Editing a nanobody against a RelE/ParE family toxin

The target is a type II toxin-antitoxin system RelE/ParE family toxin from Cytophagales: MNYDVILSDGFKRKFKSLSKKYRSLNGELAELISSLEENPNQGTSLGQRCYKIRLSIRSKSTGKSGGARIITYVVTEDEQVILLTIYDKKDKANLEPGELDQLLNDSAE

The starting nanobody, numbered sequentially along its chain, is: QVQLQESGGGTVQPGGSLKLSCSAAPETFSRLRTMGWFRQAPGQEREFVAGIFLDLGITYYADSVKGRFTISRDNAMNAVYLQMNSVKAEDTAVYYCAARLTYSSGLGGPGKAYWGQGTQVTVSS

Predicted starting complex, target first:
């Protein structure tokens, strides 16, 4: 069964910014989208049907791998998975208290 | 109903180039999120060739065409193009444009994509 993948406006803005820094991120996102269509419940559960997914990124200037994090929201009744946000783990280790609720509220608009 | 209008198919020599086009009405094109190309040779299953997430400008390719084919978008013409370079006999197929209202790197499962009628590409020696 295939889920539809939805990218929130917030996700798109942050992804566009990060992808300018890390060109390999485009390919990683395309692969992730394909994987989420088949298996929407990937990553670490955050509760509230949300998950945190690790996404590998390769720095072209250093050759070292980094990591990005994507937060998803799975809407099983609509067979949709919504990508809520993305961040570089160098800039942010974890979501702040209340941030998940804010992301969910913003996506419902 | 999403209607996709394909063009550009034909005969091309090995090593040559060909450009395929797929367009939609402006109001339809603005709603699409993913467009791309599949191909089907006689006796083969339909296979993915290239795709683009329209509003992000992200392109992705099957390994068999990477480095030789380029997908692009033209928002003024409400179209996507497939530039086929360094073509080989194995590229001979009917090429189908496909589109979706959602993001899908494989253009989704059965019945989730809108399909063009197909255009024949023949690589002849």
């Amino acid at each position: 069964m295939n889920y539809d993948v939805i990218l929130s406006d917030g996700f798109k803005r942050k992804f566009k910014s990060l992808s300018k820094k890390y060109r390999s991120l485009n390919g990683e996102l395309a692969e992730l989208i394909s994987s989420l269509e088949e298996n929407p419940n990937q990553g670490t559960s955050l509760g509230q049907r949300c998950y945190k997914i690790r996404l590998s990124i390769r720095s072209k200037s250093t050759g070292k791998s980094g990591g990005a994090r994507i937060i998803t929201y799975v809407v099983t009744e609509d067979e949709q998975v919504i990508l809520l946000t993305i961040y570089d783990k160098k800039d942010k280790a974890n979501l702040e208290p209340g941030e998940l609720d804010q992301l969910l509220n913003d996506s419902a608009e | 109903q999403v209607q996709l209008q394909e063009s550009g198919g034909g005969t091309v020599q090995p090593g040559g180039s060909l450009k395929l086009s797929c367009s939609a009405a402006p109001e339809t094109f603005s709603r699409l999120r993913t467009m791309g190309w599949f191909r089907q040779a006689p006796g083969q299953e339909r296979e993915f060739v290239a795709g683009i997430f329209l509003d992000l400008g992200i392109t992705y390719y099957a390994d068999s065409v990477k480095g030789r084919f380029t997908i692009s978008r033209d928002n003024a013409m409400n179209a996507v193009y497939l530039q086929m370079n360094s073509v080989k006999a194995e590229d001979t197929a009917v090429y189908y444009c496909a589109a979706r209202l959602t993001y899908s790197s494989g253009l989704g499962g059965p019945g989730k994509a809108y399909w063009g009628q197909g255009t024949q590409v023949t690589v002849s020696s």

Every structure and outcome here is a computed prediction, and none rests on a binding measurement.

The binder's Leu56, in CDR2, packs against the target's Leu7 and Lys12. Does Leu56 to Phe weaken the interaction?

Prediction: Yes, it weakens the interaction, and no reliable pose emerges. Phenylalanine is also hydrophobic, so its larger, rigid ring is the likely difficulty.

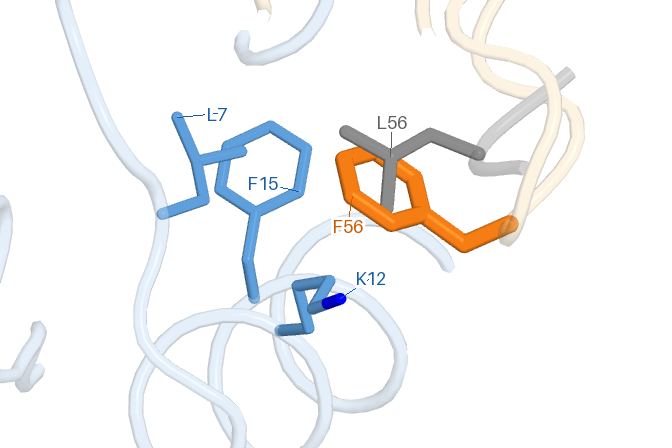
Leu56 to Phe near the target's Leu7, Lys12 and Phe15, with the old side chain gray, the new one orange and target residues blue. Each close-up shows one of several predicted models, with close polar atoms joined by dashes; the discussion ignores those that don't recur across predictions.

In CDR3, the binder's Thr102 rests against Asp4 on a target strand. Does the Thr102 to Asn variant hold on more tightly?

Prediction: Seemingly not; its grip loosens and its placement becomes uncertain. Threonine's branched side chain favors an extended backbone, which asparagine may support less well.

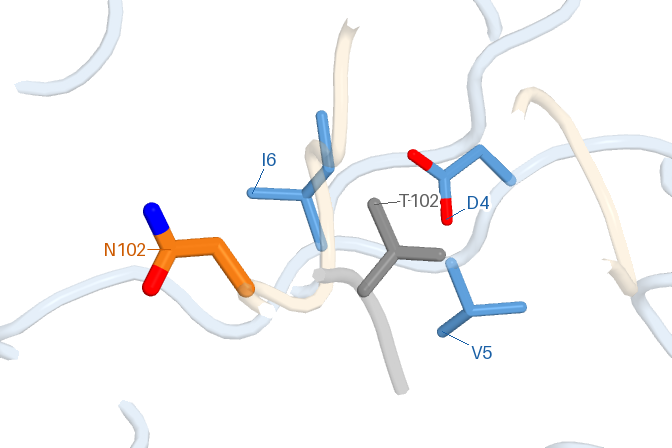
Thr102 to Asn beside the target's Asp4, Val5 and Ile6.

The binder's Leu56 lies against the target's Leu7 and Lys12. Does Leu56 to Gln compromise recognition of the target?

Prediction: Yes, recognition is severely compromised, with no dependable pose. A polar amide is probably a poor partner for target Leu7 and the hydrocarbon stem of Lys12.

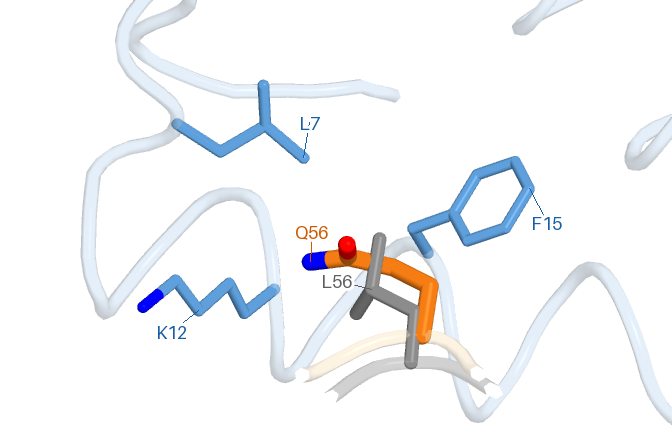
Leu56 to Gln with the target's Leu7, Lys12 and Phe15.

The binder's Tyr103, in CDR3, forms a backbone-to-backbone hydrogen bond with target Val5, packs against Leu7, Lys12 and Ile33, and hydrogen-bonds to Lys12. Does Tyr103 to Trp weaken the interaction?

Prediction: Yes, greatly, and the binder cannot be placed with confidence. The double ring may be too bulky to fit while the backbone stays paired with the target strand.

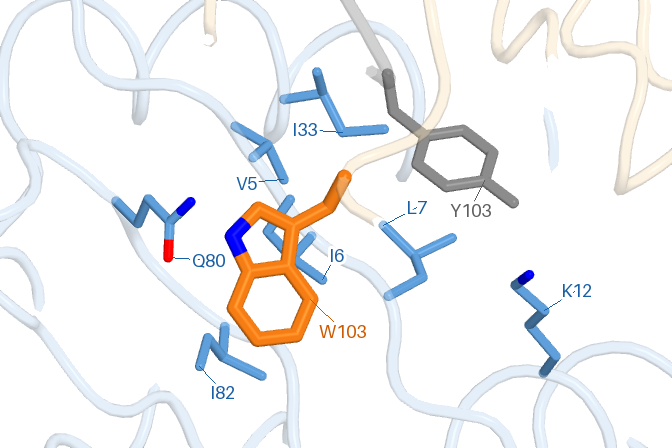
Tyr103 to Trp, overlaid on the earlier pose, near the target's Val5, Leu7, Lys12 and Ile33.

Gly108 in the binder's CDR3 only grazes Glu37 on a target helix. Does the Gly108 to Glu variant hold on more tightly?

Prediction: Seemingly not; its grip loosens, leaving the pose in doubt. The new negative charge may repel target Glu37, and the loop may also need glycine's flexibility.

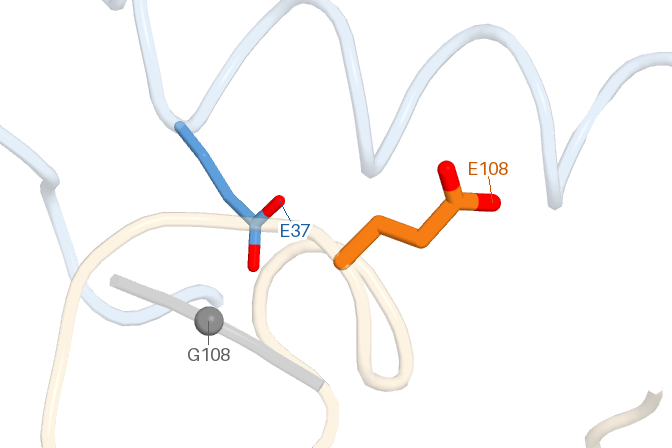
Gly108 to Glu, overlaid on the earlier pose, beside the target's Glu37.

The binder's Phe53, in CDR2, covers Ala30 and Ile33 on that same target helix. Does Phe53 to Leu compromise recognition?

Prediction: Yes, recognition is compromised, and no trustworthy pose results. In this design, the smaller side chain probably leaves that hydrophobic patch too exposed.

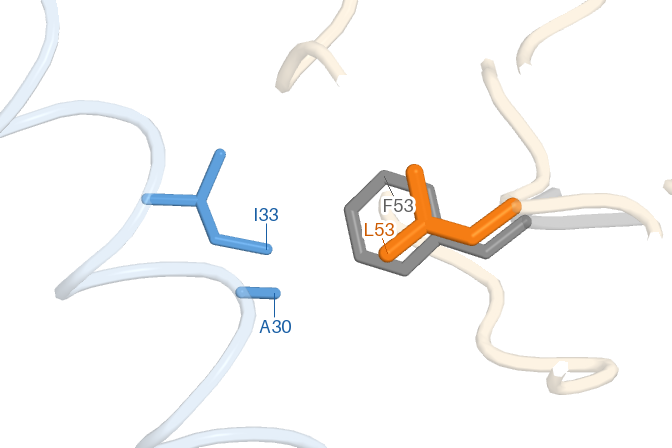
Phe53 to Leu facing the target's Ala30 and Ile33.

Ile58 in the binder's CDR2 packs against the target's Phe15 and Asn26. Does Ile58 to Val weaken the interaction?

Prediction: Yes, it weakens the interaction, and the binding arrangement is unresolved. One carbon shorter, valine may not reach far enough to pack between these two helical residues.

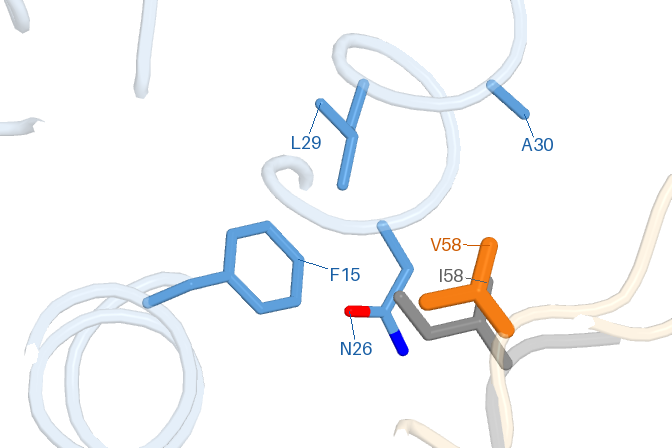
Ile58 to Val among the target's Phe15, Asn26, Leu29 and Ala30.

The binder's Lys112, in CDR3, makes a salt bridge with target Asp4 and a hydrogen bond to the backbone of Asn2. Does the Lys112 to Tyr variant hold on more tightly?

Prediction: Seemingly not; its grip loosens, with no convincing pose. Neutral tyrosine cannot form the salt bridge, which plausibly explains the loss.

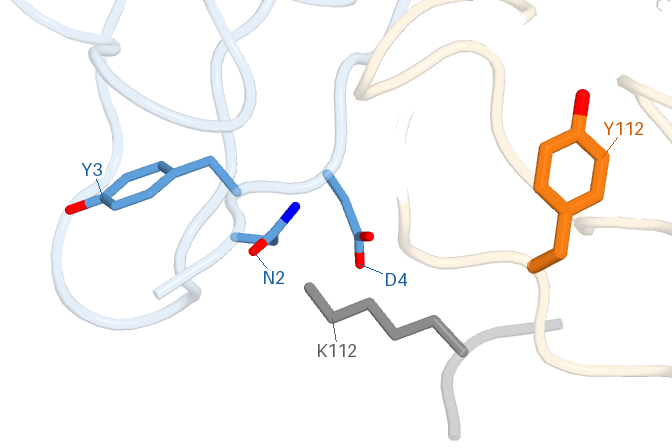
Lys112 to Tyr, overlaid on the earlier pose, near the target's Asn2, Tyr3 and Asp4.

The binder's Leu56 touches both Leu7 and Lys12 of the target. Does Leu56 to Asp compromise recognition?

Prediction: Yes, severely, and the complex has no reliable arrangement. Although target Lys12 is positive, a short, charged aspartate probably sacrifices hydrophobic packing and is costly to remove from water.

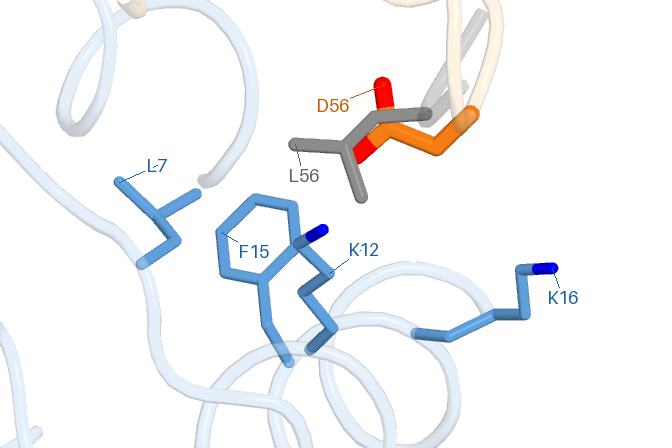
Leu56 to Asp, overlaid on the earlier pose, with the target's Leu7, Lys12, Phe15 and Lys16.

Asp55 in the binder's CDR2 forms a salt bridge with target Lys12. Does Asp55 to His weaken the interaction?

Prediction: Yes, it weakens the interaction sharply, and the pose is uncertain. Histidine lacks the negative charge, probably leaving target Lys12 near the binder's positive Arg33, in CDR1, with less to offset the repulsion.

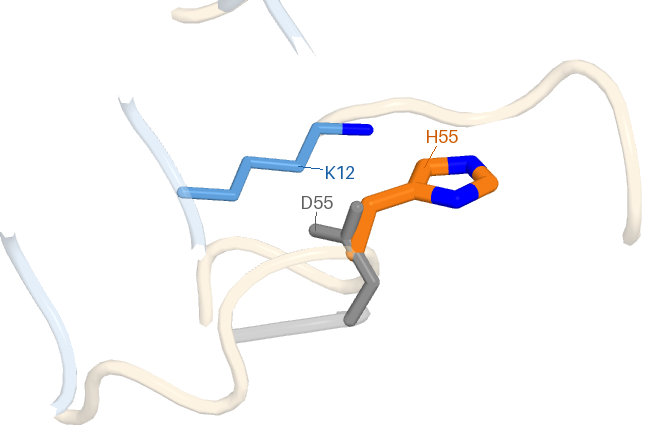
Asp55 to His beside the target's Lys12.

The binder's Tyr103 pairs its backbone with target Val5, packs against Leu7, Lys12 and Ile33, and hydrogen-bonds to Lys12. Does the Tyr103 to His variant hold on more tightly?

Prediction: Seemingly yes, and it replaces the starting sequence as the best design so far. His103 keeps the Val5 pairing and Leu7 packing, gives up Lys12 and Ile33, and adds a hydrogen bond to the Leu7 backbone. Elsewhere, binder Ser104 loses its hydrogen bond to target Glu37, and binder Ser105 its bond to the target's Ala30 backbone. A compact ring that bonds to the strand edge seems to outweigh these losses.

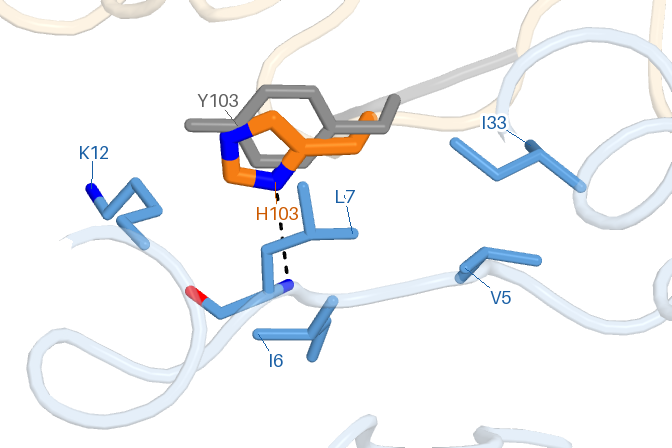
Tyr103 to His with the target's Val5, Ile6, Leu7, Lys12 and Ile33.

In the His103 design, the binder's Ser105, in CDR3, hydrogen-bonds to target Glu37 through both backbone and side chain. Does Ser105 to Phe compromise recognition?

Prediction: No, recognition improves greatly, and this becomes the best design so far. Phe105 keeps the backbone bond and packs onto target Ala30 and Ile33. The binder's Tyr60 now packs against target Glu31 and hydrogen-bonds to Glu31 and Ser34, while binder Phe53 leaves target Ala30 and binder Leu56 leaves target Lys12. Covering the hydrophobic patch is probably worth more than serine's side-chain bond, and Tyr60 may contribute too.

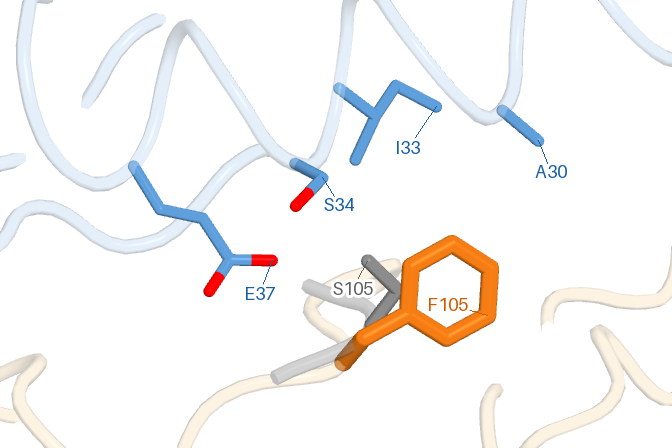
Ser105 to Phe against the target's Ala30, Ile33, Ser34 and Glu37.

With His103 and Phe105 in place, the binder's Phe53 packs only against target Ile33. Does Phe53 to Leu weaken the interaction here?

Prediction: No, the interaction tightens, so Leu53 joins the best design so far. It merely brushes target Leu7 and Ile33, but binder Leu56 gains packing on target Lys12 and Phe15, and binder Ile58 on target Leu29. This same edit hurt the starting design. With Phe105 now covering the patch, a smaller residue at 53 probably lets CDR2 settle closer.

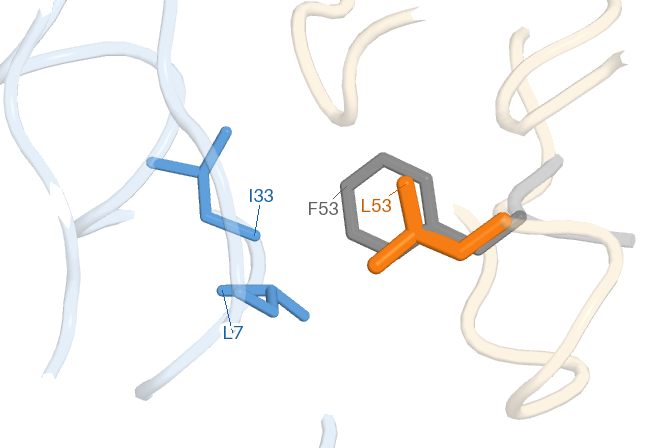
Phe53 to Leu near the target's Leu7 and Ile33.

The binder's Leu56 now nestles against Lys12, Phe15 and Lys16 on a target helix. Does the Leu56 to Tyr variant hold on more tightly?

Prediction: Seemingly not; its grip loosens. Tyr56 packs against target Lys12 and Phe15 and hydrogen-bonds to the Lys12 backbone, but it loses Lys16, and binder Ile58 loses target Leu29. As with phenylalanine, the ring seems to fit less well than leucine, despite the added bond.

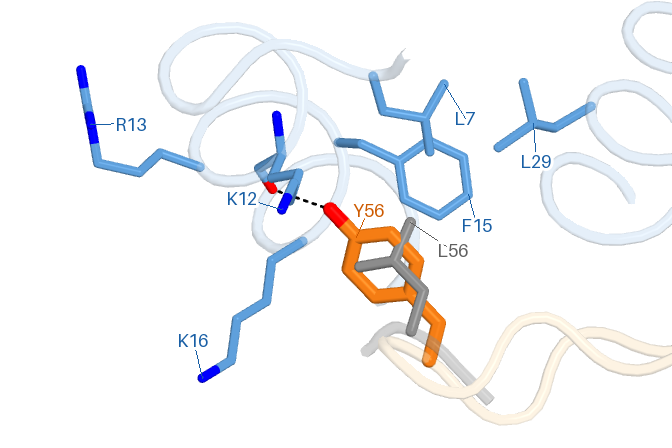
Leu56 to Tyr among the target's Lys12, Phe15, Lys16 and Leu29.

The binder's His103 hydrogen-bonds to the backbones of target Val5 and Leu7 and packs against Leu7. Does His103 to Leu compromise recognition?

Prediction: Yes, recognition suffers badly, and no credible pose remains. Leucine offers neither a flat ring nor a hydrogen-bonding side chain, so small size alone is unlikely to explain histidine's advantage.

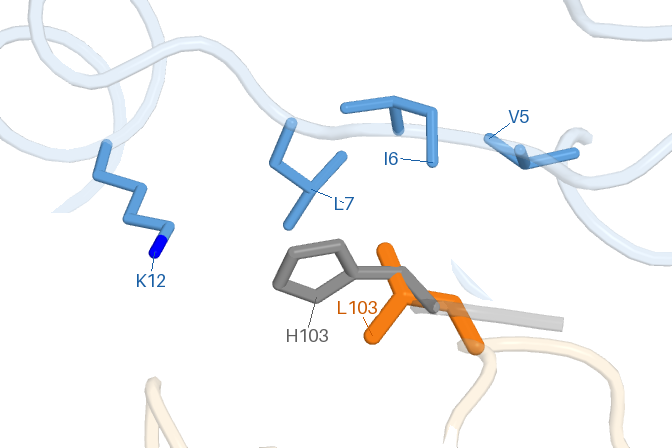
His103 to Leu beside the target's Val5, Ile6, Leu7 and Lys12.

The binder's Leu56 sits against the target's Lys12, Phe15 and Lys16. Does Leu56 to Lys weaken the interaction?

Prediction: Yes, it weakens the interaction drastically, leaving the binder's position unclear. A positive charge between two target lysines is probably repelled, and the poor results with glutamine and aspartate suggest that polarity itself is costly here.

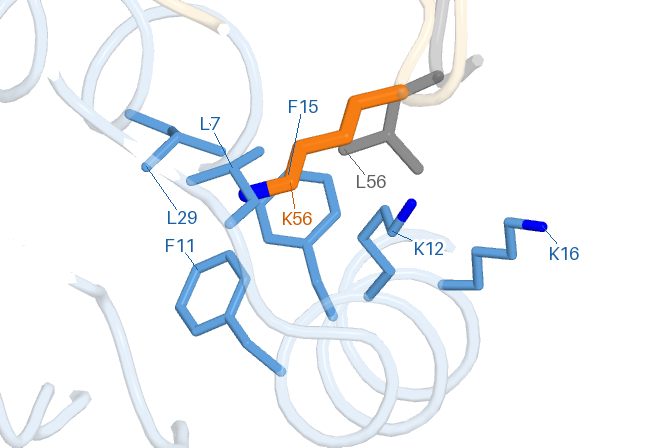
Leu56 to Lys, overlaid on the earlier pose, near the target's Lys12, Phe15 and Lys16.

Gly111 in the binder's CDR3 hydrogen-bonds through its backbone to target Asp4. Does the Gly111 to Met variant hold on more tightly?

Prediction: Seemingly not; its grip stays similar, and the edit is not kept. Met111 preserves the bond and adds packing against target Asp4, but a hydrophobic chain probably gains little from a charged partner.

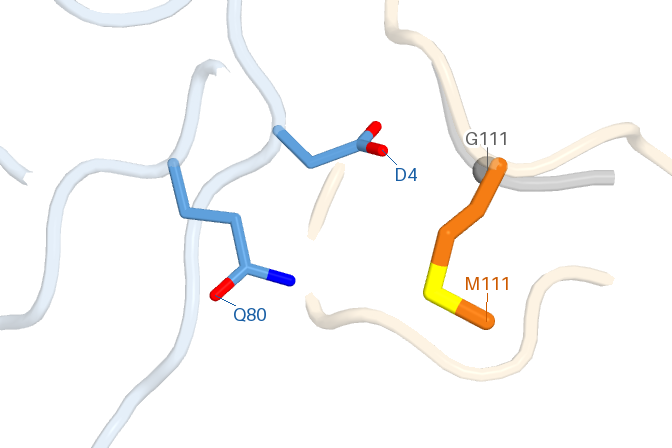
Gly111 to Met with the target's Asp4 and Gln80.

The binder's Tyr60, in CDR2, packs along target Ala30, Glu31 and Ser34 and hydrogen-bonds to the latter two. Does Tyr60 to Asn compromise recognition?

Prediction: No, recognition is essentially unaffected, and Tyr60 stays. Asn60 retains only the hydrogen bond to target Ser34. The contacts do not explain why losing so much costs so little, though it suggests tyrosine's extra packing is dispensable.

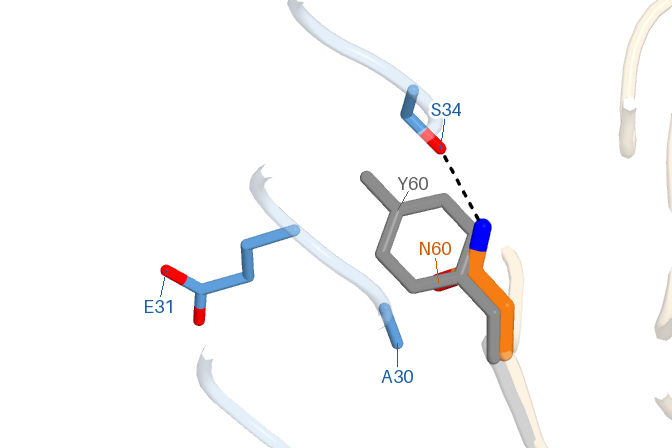
Tyr60 to Asn facing the target's Ala30, Glu31 and Ser34.

The best design overall carries Tyr103 to His, Ser105 to Phe and Phe53 to Leu. It has a confidently modelled interface and is predicted to bind far better than the start: QVQLQESGGGTVQPGGSLKLSCSAAPETFSRLRTMGWFRQAPGQEREFVAGILLDLGITYYADSVKGRFTISRDNAMNAVYLQMNSVKAEDTAVYYCAARLTHSFGLGGPGKAYWGQGTQVTVSS

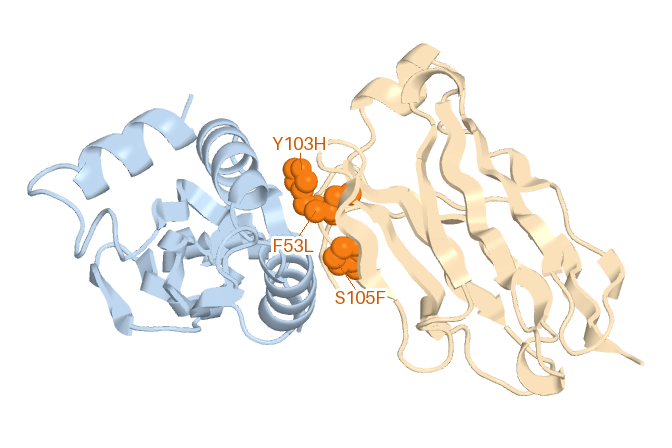
The whole final complex, with the target pale blue, the binder pale orange and the side chains that differ from the start as orange spheres.

The predictions favor a binder that pairs with the target's strand at Val5 and Leu7 while covering the neighboring helices. Binder position 103 does best with histidine, a compact ring able to bond to that strand, and poorly with tryptophan or leucine. Phenylalanine at 105, over target Ala30 and Ile33, brings the largest predicted gain. Leucine at 53 is favored only in the design that already has both residues.

In CDR2, the predictions favor an acidic residue at 55 for target Lys12, leucine at 56 against Lys12, Phe15 and Lys16, and isoleucine over valine at 58. Aromatic rings at 56 are disfavored, and polar or charged replacements more so. Near target Asp4, the starting design prefers threonine at binder position 102 and lysine at 112, although the Lys112 contacts are absent from the final model. Binder position 60 tolerates asparagine and 111 tolerates methionine, neither with a predicted gain, while glutamate at 108, beside target Glu37, is best avoided.